# Side-chain edits in a minibinder against endonuclease III

The target was endonuclease III from Bacillota, a DNA repair enzyme, with this sequence: MDEETRGVEPEPVGTTSAVKNAKMTGEMAPALDIAVLKQRAAAVWERLVAVYGKTECTLDAKDDAWQLLVAAILAAQCTDARVNLVTPGLFAAFPTPRDFAAATPAAIEPYISSCGLFHNKAKAIFGAAVKLESDFAGCVPQTEAELLSLPGVGRKIANLILGEVFGQPAIVVDTHCGRLSRLLGFTTAKDPVKVEKDLRKILPKSHWIGWGHYMVEHGRKICSARRPACQNCFLNDLCAYNLKLSND

The starting design was a helical minibinder of 94 residues: GREAVKEFLRKALDLLAEILNGLEEKLEVLYDLYYDTDSKKNKKKYSKQIDKTIEDIFFAEDIQRAIDAFEFDGNWQKTFNDIVNAIIEFLGDL

Modelled complex:
Amino acid sequence: MDEETRGVEPEPVGTTSAVKNAKMTGEMAPALDIAVLKQRAAAVWERLVAVYGKTECTLDAKDDAWQLLVAAILAAQCTDARVNLVTPGLFAAFPTPRDFAAATPAAIEPYISSCGLFHNKAKAIFGAAVKLESDFAGCVPQTEAELLSLPGVGRKIANLILGEVFGQPAIVVDTHCGRLSRLLGFTTAKDPVKVEKDLRKILPKSHWIGWGHYMVEHGRKICSARRPACQNCFLNDLCAYNLKLSND
Amino acid sequence: GREAVKEFLRKALDLLAEILNGLEEKLEVLYDLYYDTDSKKNKKKYSKQIDKTIEDIFFAEDIQRAIDAFEFDGNWQKTFNDIVNAIIEFLGDL
């Protein structure tokens, strides 16, 4: 038995850049031990909570399924802040799905013109209202397949509705979430669907909604795509990307 | 006047949304190309193009946030000129 290897205790994954492993080549291979990934993800989560606090859906309409669905359609290629400026006037004019369905896209457009792509968004909102009235008794449906059948509703919006209103936690993978989850070493996948699948294996369900929110926050404030600020990053000793840089 | 500035900023938000939609469509194509190839050379090429497209998306989103924060207070003319210059730089980088 090699006593030299007994004298060098392996350090936990995600410790300081001084972590050494004689069997590693200095390149970060995907960590395949799910238990190690779960441990590191839990440590990352604790730091995200400590620094950023509680997260919530930033769309003000988050308490009503129909209003959240409308707000989410408006939020495509638009900031949530902009949508929140628009939705009070919009919902005052059209209080219910039936009111939208009784209107026209042209009647909706003046209320949403600052959100961008507003001709297409007005058509989608109108079409979604018509479909709710005709096929779902005026109620937002509660399954992914039914939500995806609505105009303007893709996987990201469906996951948002299911998580925020219907208590079915989902991971909303936007470009921040995908990029940071890769840099942190929790996935090698590029596309959002495969990223979501990988994260589901690692994160407890109670963290699924918040993970998406924290990745947006962190990507805007610290870990920008053009130049990650790794020296200022409070996750740097847990981050696969930064640990690889430190070993070089 | 101020109404011309407001209309310019509204049109800028509409343009940025159209460009963002195009960039997101480009990402979908790049994801397919990345997974459809067995070539390590091509995977590296597509991965770089994915990264650049994501950077462009974030640049556009930064401009959207600057427009959202714009107010007619203080030295708003400088702030407005900074937004215009950011848009010009962004369009030049595409």

Every effect on binding described here, like every structure, was computed rather than measured.

The site spanned several loops and helices of the target. At one end, target Q77, G116 and L117 met the middle of binder helix 1, while target T79 and R82 engaged D68 on binder helix 2. At the other end, the target stretch from K190 to K194 lay against binder tyrosines Y31, Y34 and Y35. Binder helix 2 also crossed target T175, H176 and R179 and reached target R220 and A225.

Each mutant was made from the best design so far, called the reference, and compared with it. All edits were in the binder, and the starting design served as the first reference.

## Mutant 1: G92D

The edit G92D left predicted binding about the same. Binder position 92 lay near the end of helix 3, where neither glycine nor aspartate made a lasting contact with the target. The added negative charge apparently had nothing at the interface to act on, and the edit was not kept.

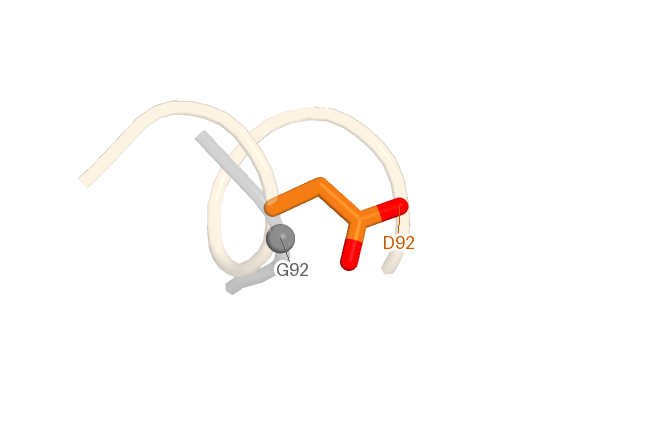
The G92D edit is shown with the old residue in gray and the new one in orange, and no target residue (blue in close-ups) is near enough to appear. Here and below, any dashes link polar atoms that lie close in one sampled model; only those that persist from model to model count as bonds in the text.

## Mutant 2: N21T

N21T was predicted to diminish binding. In the reference, this helix 1 asparagine rested against target Q77 and L117, whereas threonine only grazed them. Threonine branches at its first side-chain carbon and reaches less far from the backbone, so it probably left a gap. Binder D68 gained packing against target R82, but the design still lost ground and N21 stayed.

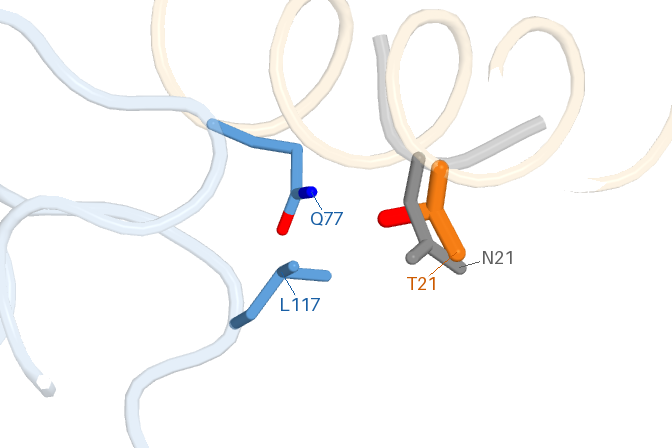
The N21T edit is shown beside target Q77 and L117.

## Mutant 3: A17Q and Q64S

With A17Q and Q64S together, the design was far less likely to bind, by the model. Binder A17 on helix 1 had sat against target G116 and L117, and binder Q64 on helix 2 had formed a hydrogen bond to the backbone of target Q77.

The mutant could not be placed reliably on the target, so its contacts were unknown. Glutamine may have been too large for the space that alanine occupied, and serine may have been too short to reach the target backbone. Either edit, or both, could have been responsible, and neither was kept.

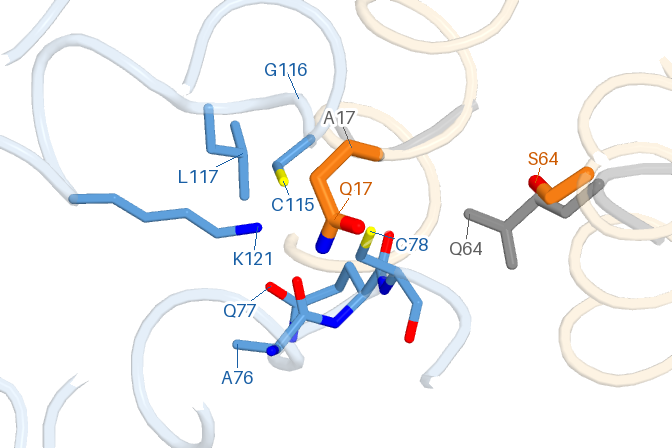
The A17Q and Q64S mutant is laid onto the reference pose, near target residues including Q77, G116 and L117.

## Mutant 4: L13D and I57V

The pair L13D and I57V ranked far worse than the reference. On binder helix 1, L13 had packed against target R82, and aspartate replaced that contact with a salt bridge. On helix 2, binder residue 57 only brushed target T175, whether it was isoleucine or valine.

Binder D51 also gained a salt bridge to target K190, but binder A17, Y35 and R65 lost their packing against target L117, K190 and R220, respectively. Such scattered losses suggested a shift in how the binder sat. Exposed salt bridges often contribute little, because both charges must give up water to pair. The effects of the two edits could not be separated, and both were dropped.

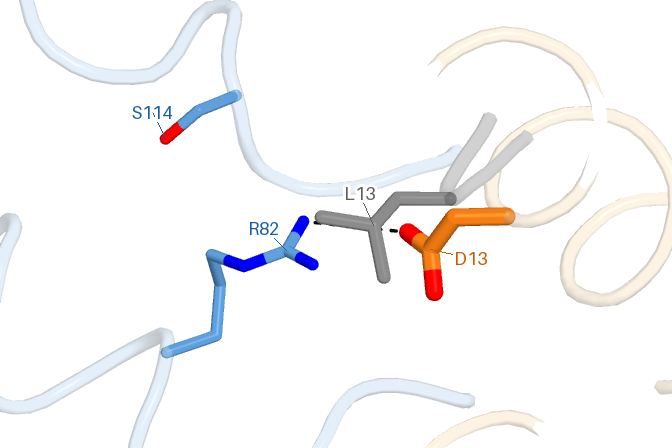
The L13D edit is shown with target R82 and S114.

## Mutant 5: Y31W

Y31W was predicted to diminish binding sharply. The tyrosine, late in binder helix 1, had lain against target K190, D191 and P192, but with tryptophan no dependable arrangement of the complex emerged. Although both side chains are aromatic, the fused rings of tryptophan may have been too broad to fit beside this loop. The reference kept Y31.

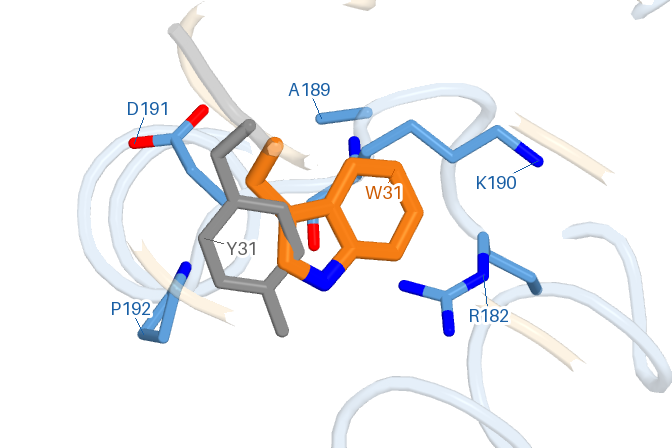
The Y31W mutant is laid onto the reference pose beside target R182 and the target loop from A189 to P192.

## Mutant 6: Y35Q

By the model, Y35Q made the design less likely to bind. Binder Y35 on helix 1 had packed against target K190, D191 and K194, with hydrogen bonds to the K190 backbone and to D191. Glutamine made only glancing contact with target D191 and K194. A polar tip was apparently not enough without the rigid ring that positioned it and supplied a packing surface. The edit was discarded.

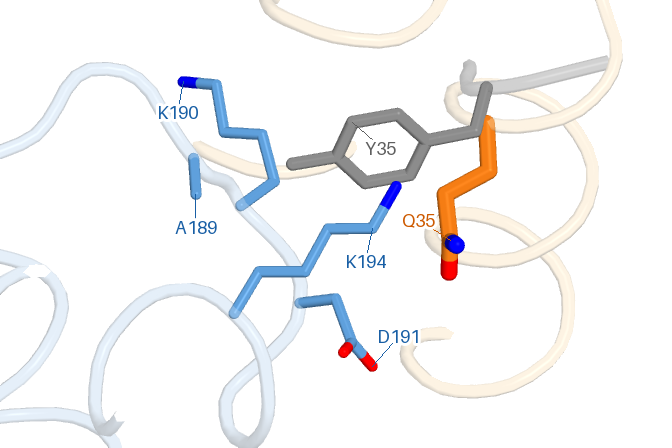
The Y35Q edit is shown with target A189, K190, D191 and K194.

## Mutant 7: N21L

N21L was predicted to boost binding, and this mutant became the reference. Leucine lay against target Q77 and L117, the same partners that asparagine had. Its somewhat bulkier side chain probably filled the space between binder helix 1 and these loop residues more completely, which would fit the poorer result with the shorter threonine.

Binder D68 again gained packing against target R82. Because that change had also accompanied N21T, it was unlikely to explain the improvement alone.

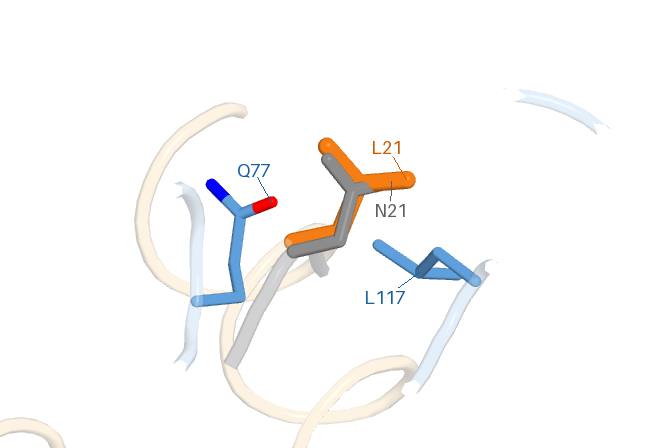
The N21L edit is shown beside target Q77 and L117.

## Mutant 8: Y35K

The Y35K mutant ranked worse than the new reference. Lysine kept contact with target D191 but lost the tyrosine's hydrogen bonds and its packing against target K190 and K194. A flexible, positively charged side chain was plausibly a poor match for a patch already flanked by lysines. Binder D51 gained a salt bridge to target K190, and binder I54 regained packing against target T175, without making up the difference. Y35 was retained.

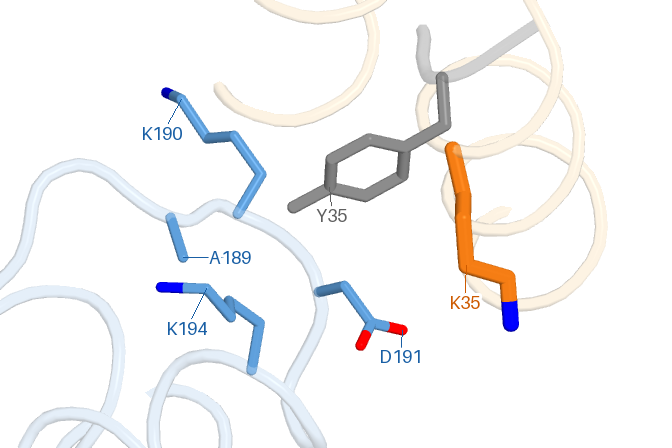
The Y35K edit is shown with target A189, K190, D191 and K194.

## Mutant 9: Y31I

After Y31I, the design was about as likely to bind as before, by the model. Isoleucine still rested against target K190 and D191, though no longer against target P192. Nearby, binder Y35 lost its hydrogen bond and packing with target D191.

Those contacts therefore seemed dispensable in this setting. Taken with Y31W, the result suggested that binder position 31 tolerated a smaller hydrophobic side chain more readily than a larger one. The reference did not change.

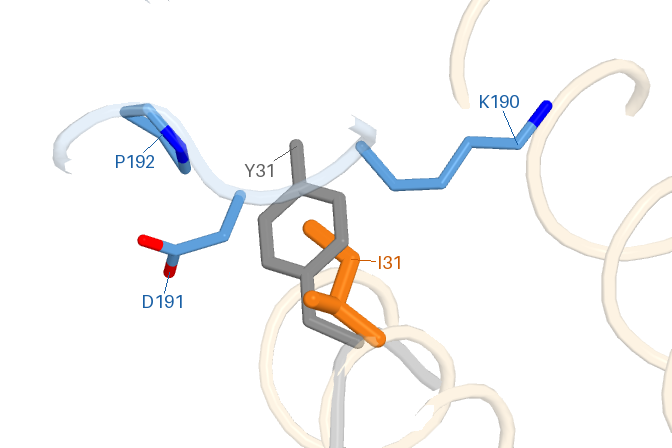
The Y31I edit is shown against target K190, D191 and P192.

## Mutant 10: L13H and R65G

Together, L13H and R65G were predicted to diminish binding greatly. Histidine on binder helix 1 preserved the leucine's contact with target R82 and added one with target C78. Binder R65 on helix 2 had packed against target R220 despite their like charges, whereas glycine merely skimmed target T79.

Any relief of charge repulsion thus came with a loss of packing, and glycine also tends to destabilize helices. Histidine, for its part, may have fitted less well than leucine. The cause could not be assigned to one edit, and both were dropped.

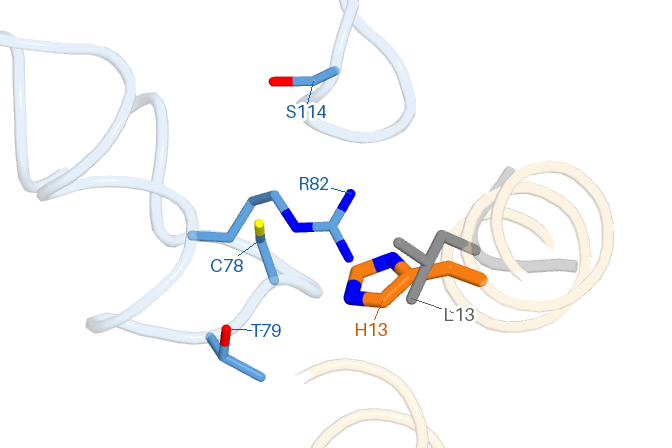
The L13H edit is shown with target C78, T79, R82 and S114.

## Mutant 11: G92D

G92D, now made in the design carrying L21, again ranked about level with the reference. As before, neither residue at this helix 3 position held a steady contact with the target, and the glycine stayed.

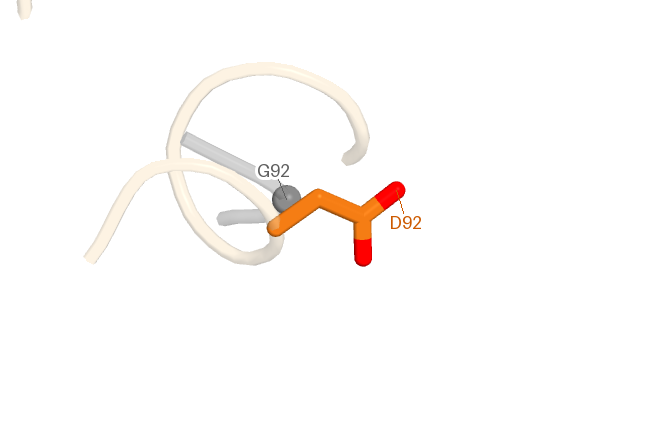
The G92D edit is shown with no target residue close enough to be drawn.

## Mutant 12: E25A

E25A made little difference to predicted binding. Its neighbor on binder helix 1, E24, formed a hydrogen bond to target Q77, but position 25 had no persistent partner as either glutamate or alanine. Successive residues in a helix point about 100 degrees apart, so neighbors can have very different roles. The edit was not carried forward.

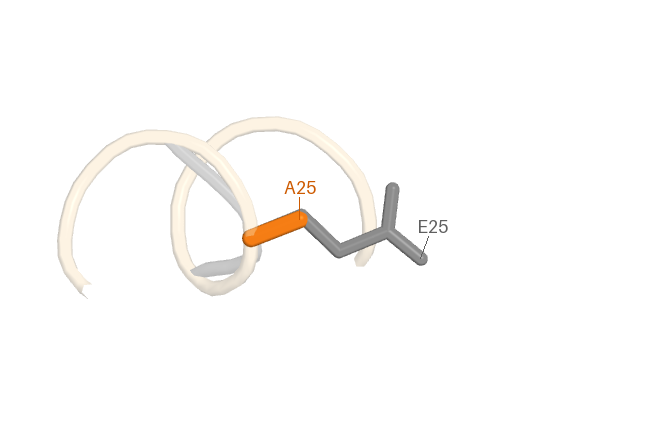
The E25A edit is shown with no target residue in drawing range.

## Mutant 13: Y35D and I67Y

The combination of Y35D and I67Y ranked about the same as the reference. Aspartate exchanged the tyrosine's packing and hydrogen bonds for a salt bridge to target K194. On binder helix 2, Y67 lay against target R82, which isoleucine had scarcely reached. Meanwhile, binder F58 and D68 lost packing against target R179 and R82, respectively.

Aspartate may have suited the lysine-rich patch better than glutamine or lysine had, or the new tyrosine may have offset a loss at position 35. Neither edit was tested alone, and neither was adopted.

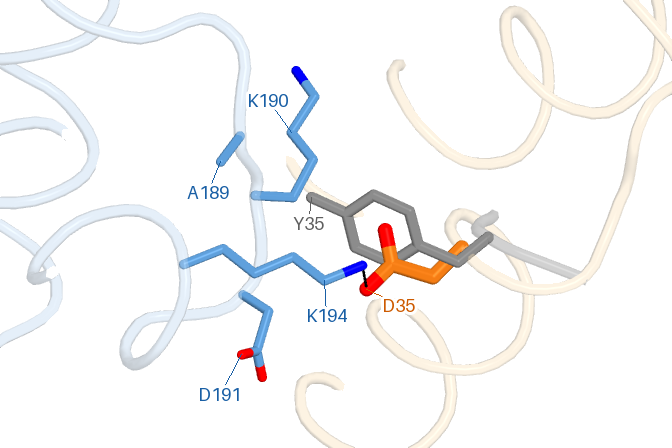
The Y35D edit is shown with target A189, K190, D191 and K194.

## Mutant 14: F58E and F90L

F58E and F90L together made the design more likely to bind, by the model, and both entered the reference. Binder F58 on helix 2 had packed against target T175, H176, R179 and A225. Glutamate kept the packing with target T175 and H176, formed hydrogen bonds to T175 and the H176 backbone, and made a salt bridge with target R179. A carboxylate can accept hydrogen bonds and balance a positive charge, which plausibly suited this polar patch better than a phenyl ring did.

Binder I54 and I57 also gained packing against target T175, and binder D56 gained a salt bridge to target R226. Binder position 90 on helix 3 had no stable target contact before or after. The contacts pointed toward F58E, but no mutant isolated it, and F90L could have acted through the binder's fold.

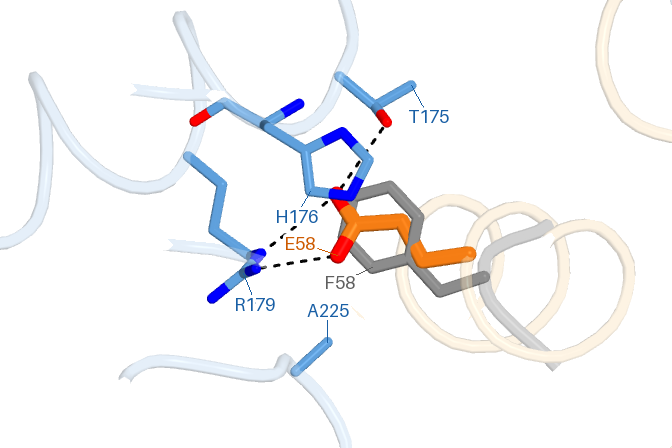
The F58E edit is shown with target T175, H176, R179 and A225.

## Mutant 15: L21Q

L21Q left predicted binding essentially unchanged, and the reference kept leucine. Glutamine packed against target Q77 and L117 just as leucine had. Since a polar side chain served about equally well, the earlier gain at binder position 21 probably owed more to size and shape than to hydrophobicity.

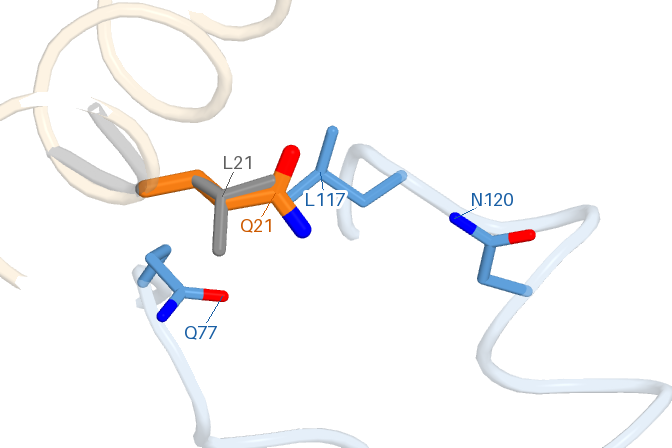
The L21Q edit is shown with target Q77, L117 and N120.

## The final design and what the target favored

The best design was mutant 14, which carried N21L, F58E and F90L: GREAVKEFLRKALDLLAEILLGLEEKLEVLYDLYYDTDSKKNKKKYSKQIDKTIEDIEFAEDIQRAIDAFEFDGNWQKTFNDIVNAIIELLGDL

It ranked far better than the starting design, and its interface was predicted with confidence. Beyond the edited positions, binder D56, E89 and D93 formed salt bridges with target R226.

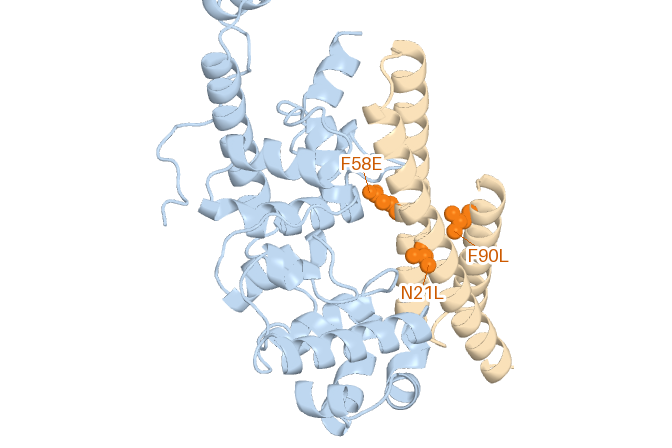
The final complex is shown with the target in pale blue, the binder in pale orange and the side chains that differ from the start as orange spheres.

On binder helix 1, the predictions favored leucine or glutamine at position 21, large enough to fill the space against target Q77 and L117. Beside the target's K190 loop, they favored tyrosine at binder position 35 over glutamine or lysine, and accepted tyrosine or isoleucine at position 31. On helix 2, they favored glutamate at position 58, facing target T175, H176 and R179, although it was tested only alongside F90L. Acidic binder residues also paired with target R82 and R226 in the best model, while the edits at binder positions 25 and 92 made little difference.

The predictions disfavored threonine at binder position 21 and, strongly, tryptophan at 31. They also supported leaving binder L13, A17, Q64 and R65 alone, though that evidence came only from paired edits. Overall, they favored a new charge pair when the surrounding packing largely survived, and disfavored one that came with packing losses across the interface.